Nanobody mutations at a surface of ribonuclease HII

Target, ribonuclease HII from Actinomycetota: MDFSKYTIAEIKTMLDQAGASERARLVSRLGNDPRQGVQRIVTSYHNEIKRFEAEDMRQKELSKYERAIHKQGFTLVAGADEAGRGALAGPIVAAAVILPKNAKIHGLRDSKLLSAEQREDLYGKIVNVAVAWKAARIEHHQIDAHGIQWANLQSLERAILGLEPGPDYVLLDAFDIKTLEIPHLAIVKGDRLSLSIAAASVIAKVTRDRIMREYHKDYPAYGFDRHKGYGTQPHIRALEECGISPIHRTCFMPVAGYEQLGLM

Starting binder, a nanobody (VHH) of 118 residues: QVQLQESGGGLVQAGGSLRLSCTTSGFTFRIGAESWFRQAPGEEREFVGRILRVGDRTRYADSVKGRFTISRDNAKNTFYLQMNSLKTEDTAVYYCAAISENAPNNYWGQGTQVTVSS

Modelled complex:
């Protein structure tokens, strides 16, 4: 094909409108065009393909546990994770997510490596493609009454058992749930190694962050919209200045120390 | 030691039925699911069906759905594959398998041949 009849802008339009196979053919033929502006378009296309292929490879590596479990005939594979276990205030939130076979969610990774905006965007993508998802929360007063370990297990079990359809296999971040009768596997740093656990970590984190932003409206002196109830220096200073709030976990240090000393 | 043993394979005409059995023994852990797989000559092993211990939920490959049924008899430590409306494409070595509640690997039987003649 003789491209000398077309402007650089027309060539870019042809590439932008072409299907994948046609675009590849056009780019191959454009490799011989002497115009520097055309060669910049060709380079931009190749760089876009490299980025897409690199993310596809990352997604493939991130989904290796799911693929292995699917090969064993399990089709409804859930990932589960929690957020807020270590916070001084507010609930613990767990999430469970069943993704479709061969799911790819570009950008999805450990929720701690994502910005708040990225997590919100990925939350939308996850809930749109998920076969099923569920979040469950255990409130601060239940944490005080029963302990954090119980609350962690309860939130995870409620999220998993609340899935419709129910899973036939569960991937868990870090620690086993021995009472769970559904076939399962605990994966150390599972939110970095499993696509389904990474998806669950985003759902749990976003759900909990939204709850803590609402609590900030009720208790604005503590900064819950920023630290989400974790023991940051601003949070500790707010405890010293204002005392404990109704949503603080009174069984946690340093919160318990303020209550015991009458500083609250 | 963990052992799974298939039985009930053989030759059957197309349209016929056959029931496979898998007897299990030696398990020191909780079984999460029991499964059947098959392998035709020159093919990869493929999933046929599974029964979960929780709720006795079953799942089947699309190629056998509606024709094959898995069941379990805990008193006999045995689970079954009932194969109805057999087709020549069902000819394969059939393997039973079991997986623990909390480990990824199956434990496998030795296999039993099923041959469906036209």
């Amino acid at each position: 094909m003789d491209f000398s009849k077309y402007t650089i802008a027309e060539i870019k339009t042809m590439l932008d409108q072409a299907g994948a196979s046609e675009r590849a053919r056009l780019v191959s033929r454009l490799g011989n065009d002497p115009r520097q502006g055309v060669q910049r378009i060709v380079t931009s296309y190749h760089n876009e393909i490299k980025r897409f292929e690199a993310e596809d490879m990352r997604q493939k590596e991130l989904s290796k546990y799911e693929r292995a479990i699917h090969k064993q005939g399990f089709t409804l594979v859930a990932g589960a994770d929690e957020a807020g276990r270590g916070a001084l205030a507010g609930p613990i939130v767990a999430a469970a997510v069943i993704l479709p076979k061969n799911a790819k969610i570009h950008g999805l990774r450990d929720s701690k490596l994502l910005s708040a905006e990225q997590r919100e965007d990925l939350y939308g993508k996850i809930v749109n493609v998920a076969v099923a998802w569920k979040a469950a929360r255990i409130e601060h007063h239940q944490i005080d009454a029963h302990g954090i370990q119980w609350a962690n297990l309860q939130s995870l079990e409620r999220a998993i058992l609340g899935l419709e359809p129910g899973p036939d296999y569960v991937l868990l971040d870090a620690f086993d749930i021995k009472t769970l009768e559904i076939p399962h596997l605990a994966i150390v740093k599972g939110d970095r190694l499993s696509l389904s656990i990474a998806a669950a970590s985003v759902i749990a984190k976003v759900t909990r962050d939204r709850i803590m932003r609402e609590y900030h409206k009720d208790y604005p002196a503590y900064g819950f919209d920023r630290h989400k109830g974790y023991g940051t220096q601003p949070h500790i200073r707010a405890l010293e200045e204002c005392g404990i709030s109704p949503i603080h976990r009174t069984c946690f240090m340093p919160v318990a120390g303020y209550e015991q000393l009458g500083l609250m | 030691q963990v052992q799974l043993q298939e039985s009930g394979g053989g030759l059957v005409q197309a349209g016929g039925s056959l029931r496979l059995s898998c007897t299990t023994s030696g398990f020191t852990f909780r079984i999460g699911a029991e499964s059947w797989f098959r392998q035709a000559p020159g093919e990869e092993r493929e999933f046929v069906g599974r029964i979960l211990r929780v709720g006795d939920r079953t799942r089947y490959a699309d190629s056998v759905k509606g024709r094959f049924t898995i069941s379990r008899d805990n008193a006999k430590n045995t689970f079954y594959l009932q194969m109805n409306s057999l087709k020549t494409e069902d000819t394969a070595v059939y393997y039973c398998a079991a997986i623990s509640e909390n480990a990824p690997n199956n434990y496998w039987g030795q296999g039993t041949q099923v041959t469906v003649s036209s």

The site on the target includes a helix bearing Tyr65, Ile69 and Gln72, the following loop from Gly73 to Thr75, and strand residues Tyr169, His184, Leu185 and Ala186. Other loops supply Pro167, Pro183 and the acidic Asp168, Asp176 and Glu181. All structures and outcomes here are computed rather than measured, so real binding may differ. Numbering is sequential along each chain and follows no antibody scheme. Each round starts from the best design so far, called the baseline.

Round 1. Problem: Binder Asn106, in CDR3, hydrogen-bonds to target Gln72. In the computational model, does Asn106Leu tighten or loosen the complex? Solution: It loosens the modelled complex greatly, and the baseline stands. No reliable pose emerges. Leucine's side chain cannot form hydrogen bonds, and this particular baseline may depend on the one asparagine makes.

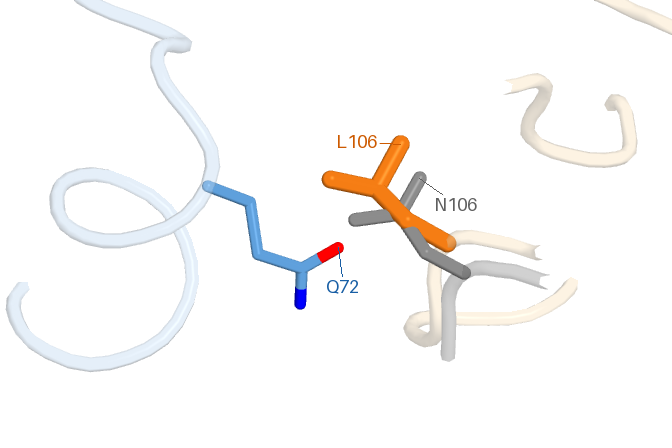
Asn106Leu is shown with target Gln72, with the old side chain gray, the new one orange and the target's residue blue. Throughout, dashed lines are the polar contacts of just the one model drawn; some don't hold up in repeat predictions, and the text doesn't count them.

Round 2. Problem: Could Asn106Ser, replacing the same partner of target Gln72, give the binder a tighter hold? Solution: No, the predicted hold is far looser, so Asn106 stays. The binder's placement is uncertain. Serine is polar but may be too short to engage Gln72.

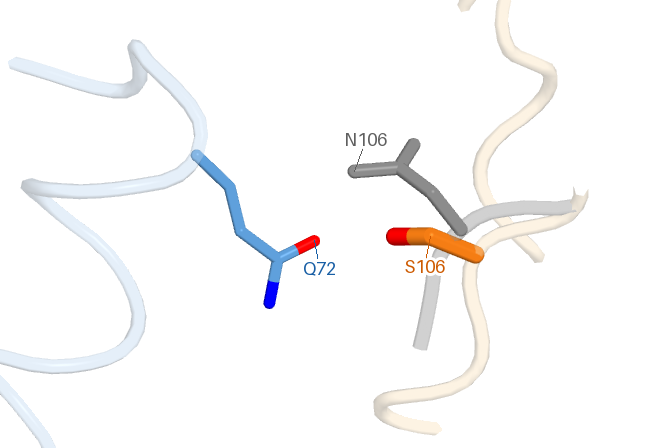
Asn106Ser is laid onto the earlier design's pose beside target Gln72.

Round 3. Problem: Binder Arg57, in CDR2, hydrogen-bonds to the backbone of target Gly166 and Pro167. Classify the effect of Arg57Lys on binding as increased, decreased or unchanged. Solution: Predicted binding is sharply decreased, and the mutation is dropped. There is no dependable structure to inspect. Lysine keeps the charge, which suggests that arginine's reach and forked hydrogen-bonding tip matter here.

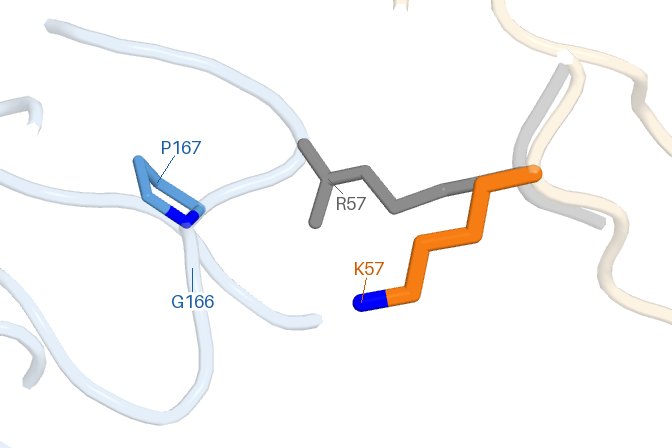
Arg57Lys is shown with target Gly166 and Pro167.

Round 4. Problem: Binder Leu52, in CDR2, rests against target Asp168 and Pro183. After Leu52Lys, does the nanobody bind more or less avidly? Solution: Much less avidly, the model predicts, so Leu52 remains. No convincing arrangement is found. Although an acid lies nearby, a flexible, charged lysine probably replaces leucine's nonpolar packing poorly.

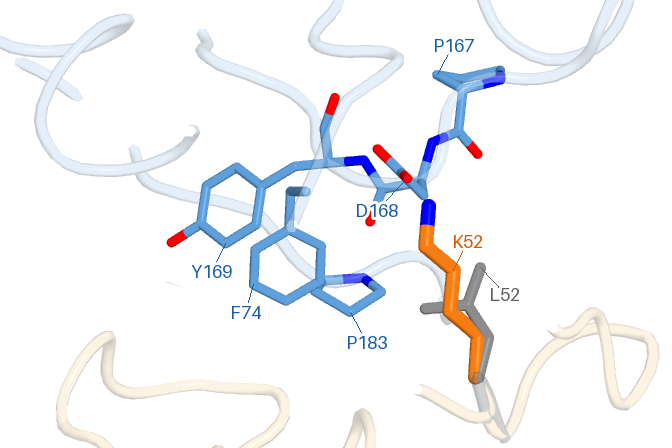
Leu52Lys is laid onto the earlier design's pose among target Phe74, Pro167, Asp168, Tyr169 and Pro183.

Round 5. Problem: Binder Gly32, in CDR1, grazes target Pro183, while binder Val54, in CDR2, lies against target Glu181 and Ile182. Does Gly32Tyr + Val54Phe tighten or loosen the complex? Solution: It loosens the modelled complex severely, and neither mutation is kept. The pose is unresolved. The aromatic rings may crowd this target loop, but their separate effects are unknown.

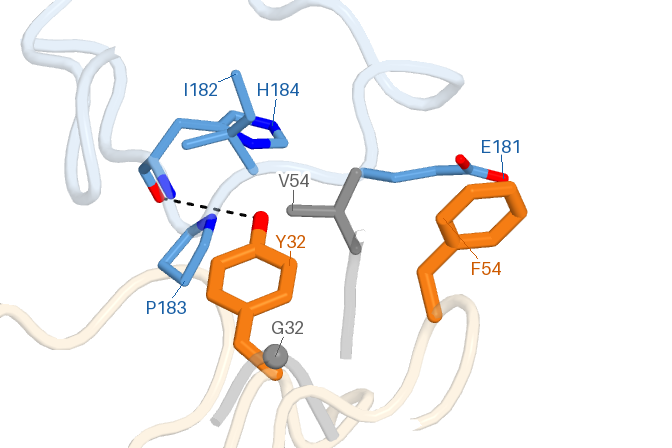
Gly32Tyr + Val54Phe is shown with target Glu181, Ile182, Pro183 and His184.

Round 6. Problem: Binder Arg30, in CDR1, forms a salt bridge with target Glu181, and binder Leu52 meets target Asp168 and Pro183. Could Arg30Tyr + Leu52Asn give a tighter hold? Solution: No, a far looser hold is predicted, and the pair is discarded. The model cannot place this variant reliably. Losing the charge pair, putting a polar group at position 52, or both could be responsible.

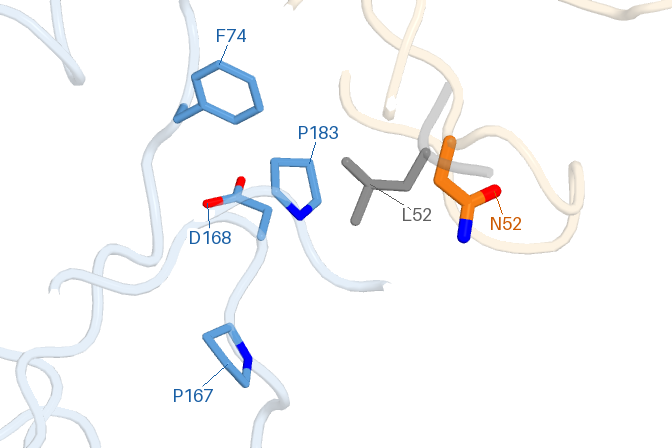
Leu52Asn is laid onto the earlier design's pose among target Phe74, Pro167, Asp168 and Pro183.

Round 7. Problem: Binder Asn102, in CDR3, hydrogen-bonds to target Asp176 and leans on His184. Classify the effect of Asn102Tyr on binding as increased, decreased or unchanged. Solution: Computed binding is greatly decreased, so Asn102 stays. No trustworthy pose results. Tyrosine may be too bulky for a place that suits a small polar group.

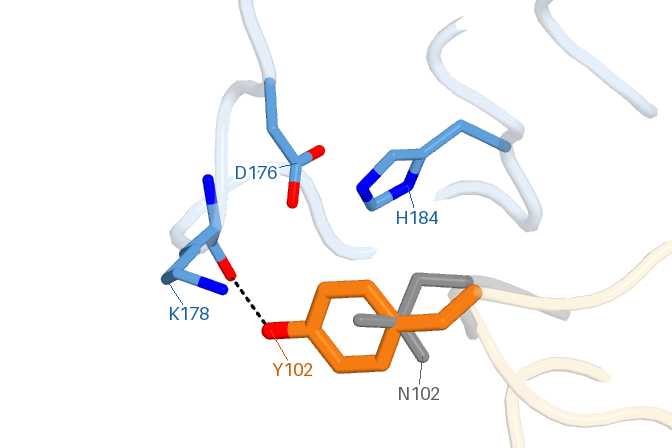
Asn102Tyr is shown with target Asp176, Lys178 and His184.

Round 8. Problem: Binder Pro104, in CDR3, touches target Leu185 and hydrogen-bonds through its backbone to Gln72. After Pro104Ile, does the nanobody bind more or less avidly? Solution: Far more avidly, by prediction, and Pro104Ile enters the baseline. Isoleucine nestles against target Tyr65, Ala68, Ile69 and Leu185, probably filling the hydrophobic patch between helix and strand better than proline does. Elsewhere, binder Ala33 meets target Pro183, and binder Val54 gains a backbone hydrogen bond with target Glu181. In the binder's framework, Phe37 shifts from target Gln72 to Gly73, which binder Phe47 leaves. Binder Asn102 loses its bond to target Asp176.

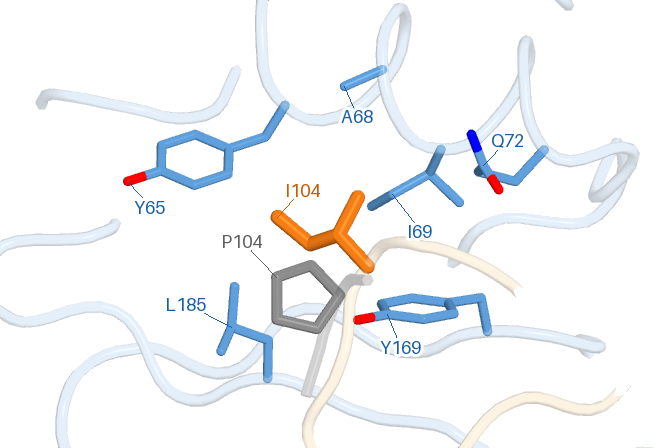
Pro104Ile is shown with target Tyr65, Ala68, Ile69, Gln72, Tyr169 and Leu185.

Round 9. Problem: Binder Arg59, in CDR2, now hydrogen-bonds to target Thr75 and forms a salt bridge with Asp168. Does Arg59Lys tighten or loosen the complex? Solution: It loosens the modelled complex greatly, so Arg59 remains. Lysine keeps the Thr75 bond, but target Asp168 loses its salt bridges to both this position and binder Arg50. Binder Ala33 and Phe37 also lose contacts, while Arg30 and Arg50 gain bonds to the target's backbone. Lysine apparently cannot support the same polar network.

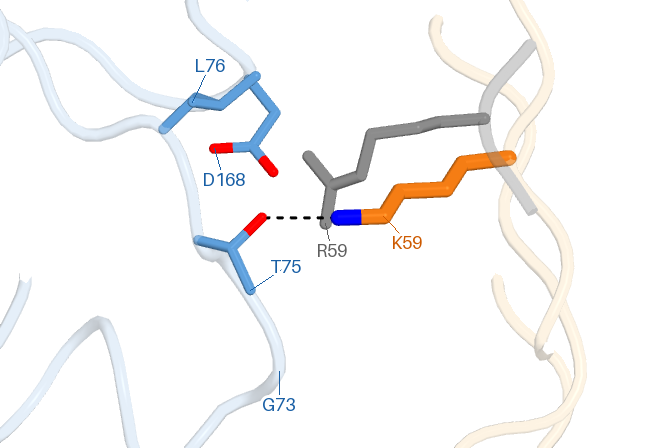
Arg59Lys is shown with target Gly73, Thr75, Leu76 and Asp168.

Round 10. Problem: Binder Asn102 now only brushes target His184 and Leu185. Could Asn102Leu give a tighter hold? Solution: No, the computed hold is much looser, and the baseline stands. Leucine does settle against His184, so the contacts do not explain the loss. Taken with round 7, it suggests a preference for a small polar residue.

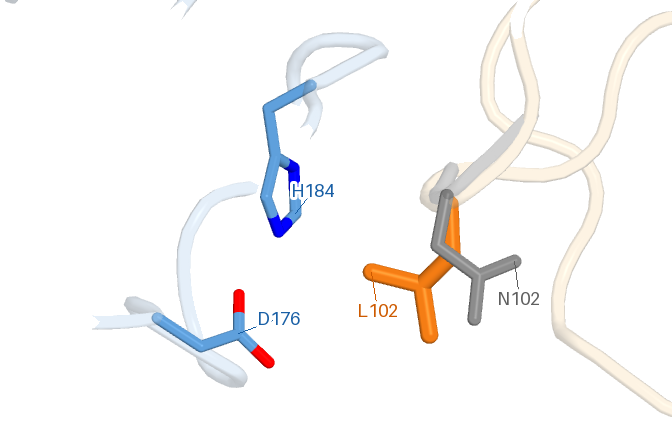
Asn102Leu is shown with target Asp176 and His184.

Round 11. Problem: Binder Gly32 skims target Glu181 and Pro183. Binder Glu101, in CDR3, lies against target His184 and shares a backbone hydrogen bond with it. Classify the effect of Gly32Ala + Glu101Arg on binding as increased, decreased or unchanged. Solution: Predicted binding is increased, and both mutations are carried forward. Ala32 sits against target Pro183, while Arg101 forms a salt bridge with target Asp176 and still touches His184. Binder Asn102 gains a hydrogen bond to the backbone of target Ala186. A methyl group may fill a small gap, and a positive charge should suit the acidic loop, but neither can be credited alone.

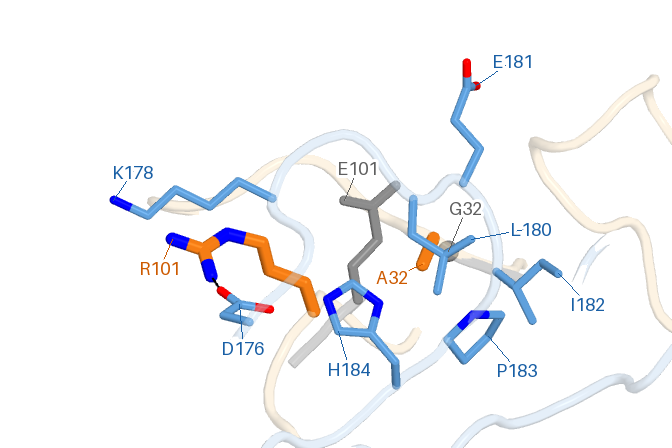
Gly32Ala + Glu101Arg is shown with target residues including Asp176, Glu181, Pro183 and His184.

Round 12. Problem: Binder Asn106 now hydrogen-bonds to target Gln72 through both side chain and backbone. After Asn106Leu on this baseline, does the nanobody bind more or less avidly? Solution: More avidly, the model indicates, and the mutation is kept. Leucine retains the backbone bond and lies along Gln72. Binder Arg50 trades its salt bridge with target Asp168 for a bond to the Gln72 backbone. Binder Arg101 and Asn102 gain contact with target Glu181 and Asp176 respectively, while binder Ala33 and Phe37 lose contacts. The contrast with round 1 shows that context matters: the intervening mutations perhaps anchor CDR3 well enough for packing to replace side-chain hydrogen bonds.

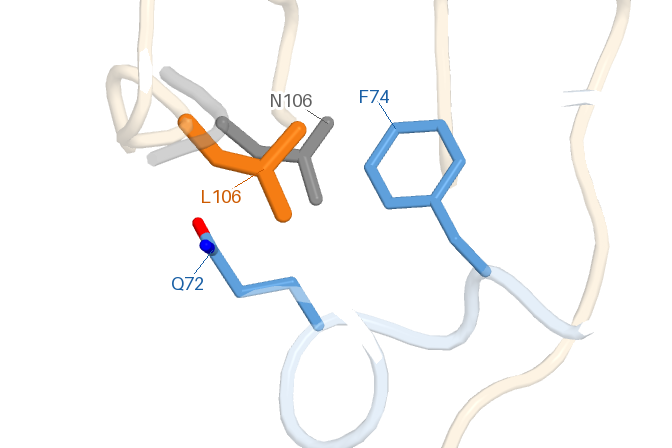
Asn106Leu is shown with target Gln72 and Phe74.

Round 13. Problem: Binder Arg50, in CDR2, hydrogen-bonds to the backbone of target Gln72 and Gly73 and rests on Phe74. Binder Val54 touches target Glu181 and Ile182. Does Arg50Ile + Val54Thr tighten or loosen the complex? Solution: It loosens the modelled complex sharply, and neither mutation is retained. Both new residues preserve the packing, but Ile50 cannot make arginine's hydrogen bonds. Binder Arg59 regains its links to target Thr75 and Asp168 without making up the difference. The missing bonds are a plausible cause, though Thr54 may contribute.

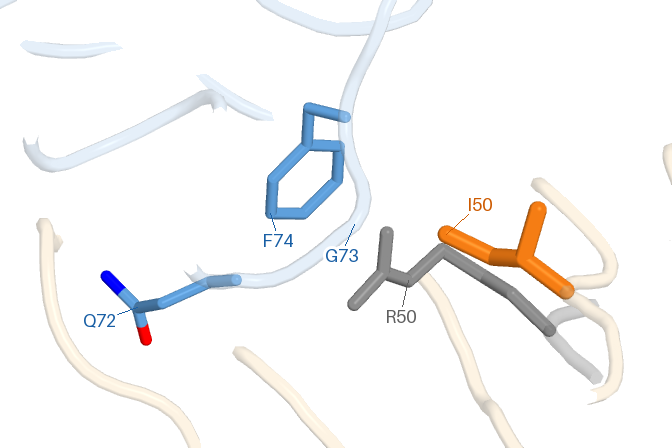
Arg50Ile is shown with target Gln72, Gly73 and Phe74.

Round 14. Problem: Binder Arg50 still engages target Gln72, Gly73 and Phe74. Could Arg50Ser alone give a tighter hold? Solution: No, the expected hold is far looser, so Arg50 stays. Serine makes no lasting contact with the target, and binder Asn102 loses touch with target Asp176. Position 50 seems to need both length and hydrogen-bond donors.

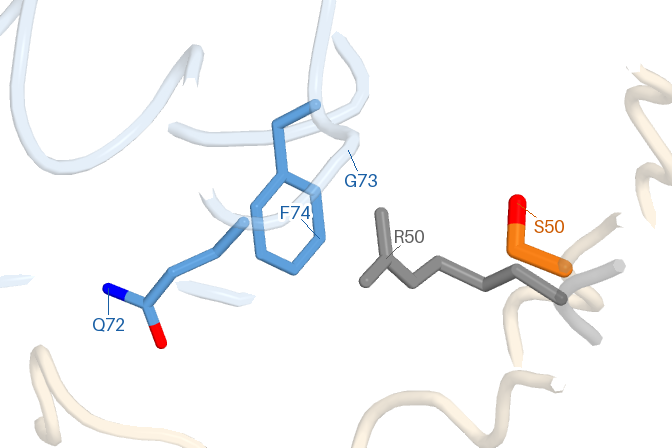
Arg50Ser is shown with target Gln72, Gly73 and Phe74.

The best design overall carries Gly32Ala + Glu101Arg + Pro104Ile + Asn106Leu. It is predicted to bind far better than the start, and its interface is modelled with confidence.

Final sequence: QVQLQESGGGLVQAGGSLRLSCTTSGFTFRIAAESWFRQAPGEEREFVGRILRVGDRTRYADSVKGRFTISRDNAKNTFYLQMNSLKTEDTAVYYCAAISRNAINLYWGQGTQVTVSS

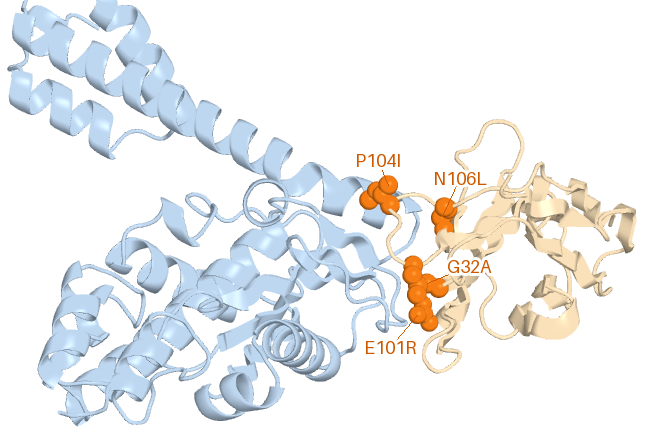
The whole final complex is shown with the target pale blue, the binder pale orange and the side chains that differ from the start as orange spheres.

Against this target, the predictions favor a binder with hydrophobic side chains facing the helix: isoleucine at 104 against target Tyr65 and Leu185, and leucine at 106 against target Gln72 once the other three mutations are present. They also favor alanine at 32, beside target Pro183, together with arginine at 101, beside the acidic loop. Position 102 does best as a small polar asparagine near the target's His184 strand.

In CDR2, the predictions favor arginines at 50, 57 and 59, which all hydrogen-bond to the target's backbone in the final model, along with nonpolar Leu52 and Val54. They argue against lysine at 52, 57 or 59, shorter side chains at 50, tyrosine or leucine at 102, and aromatic rings placed together at 32 and 54.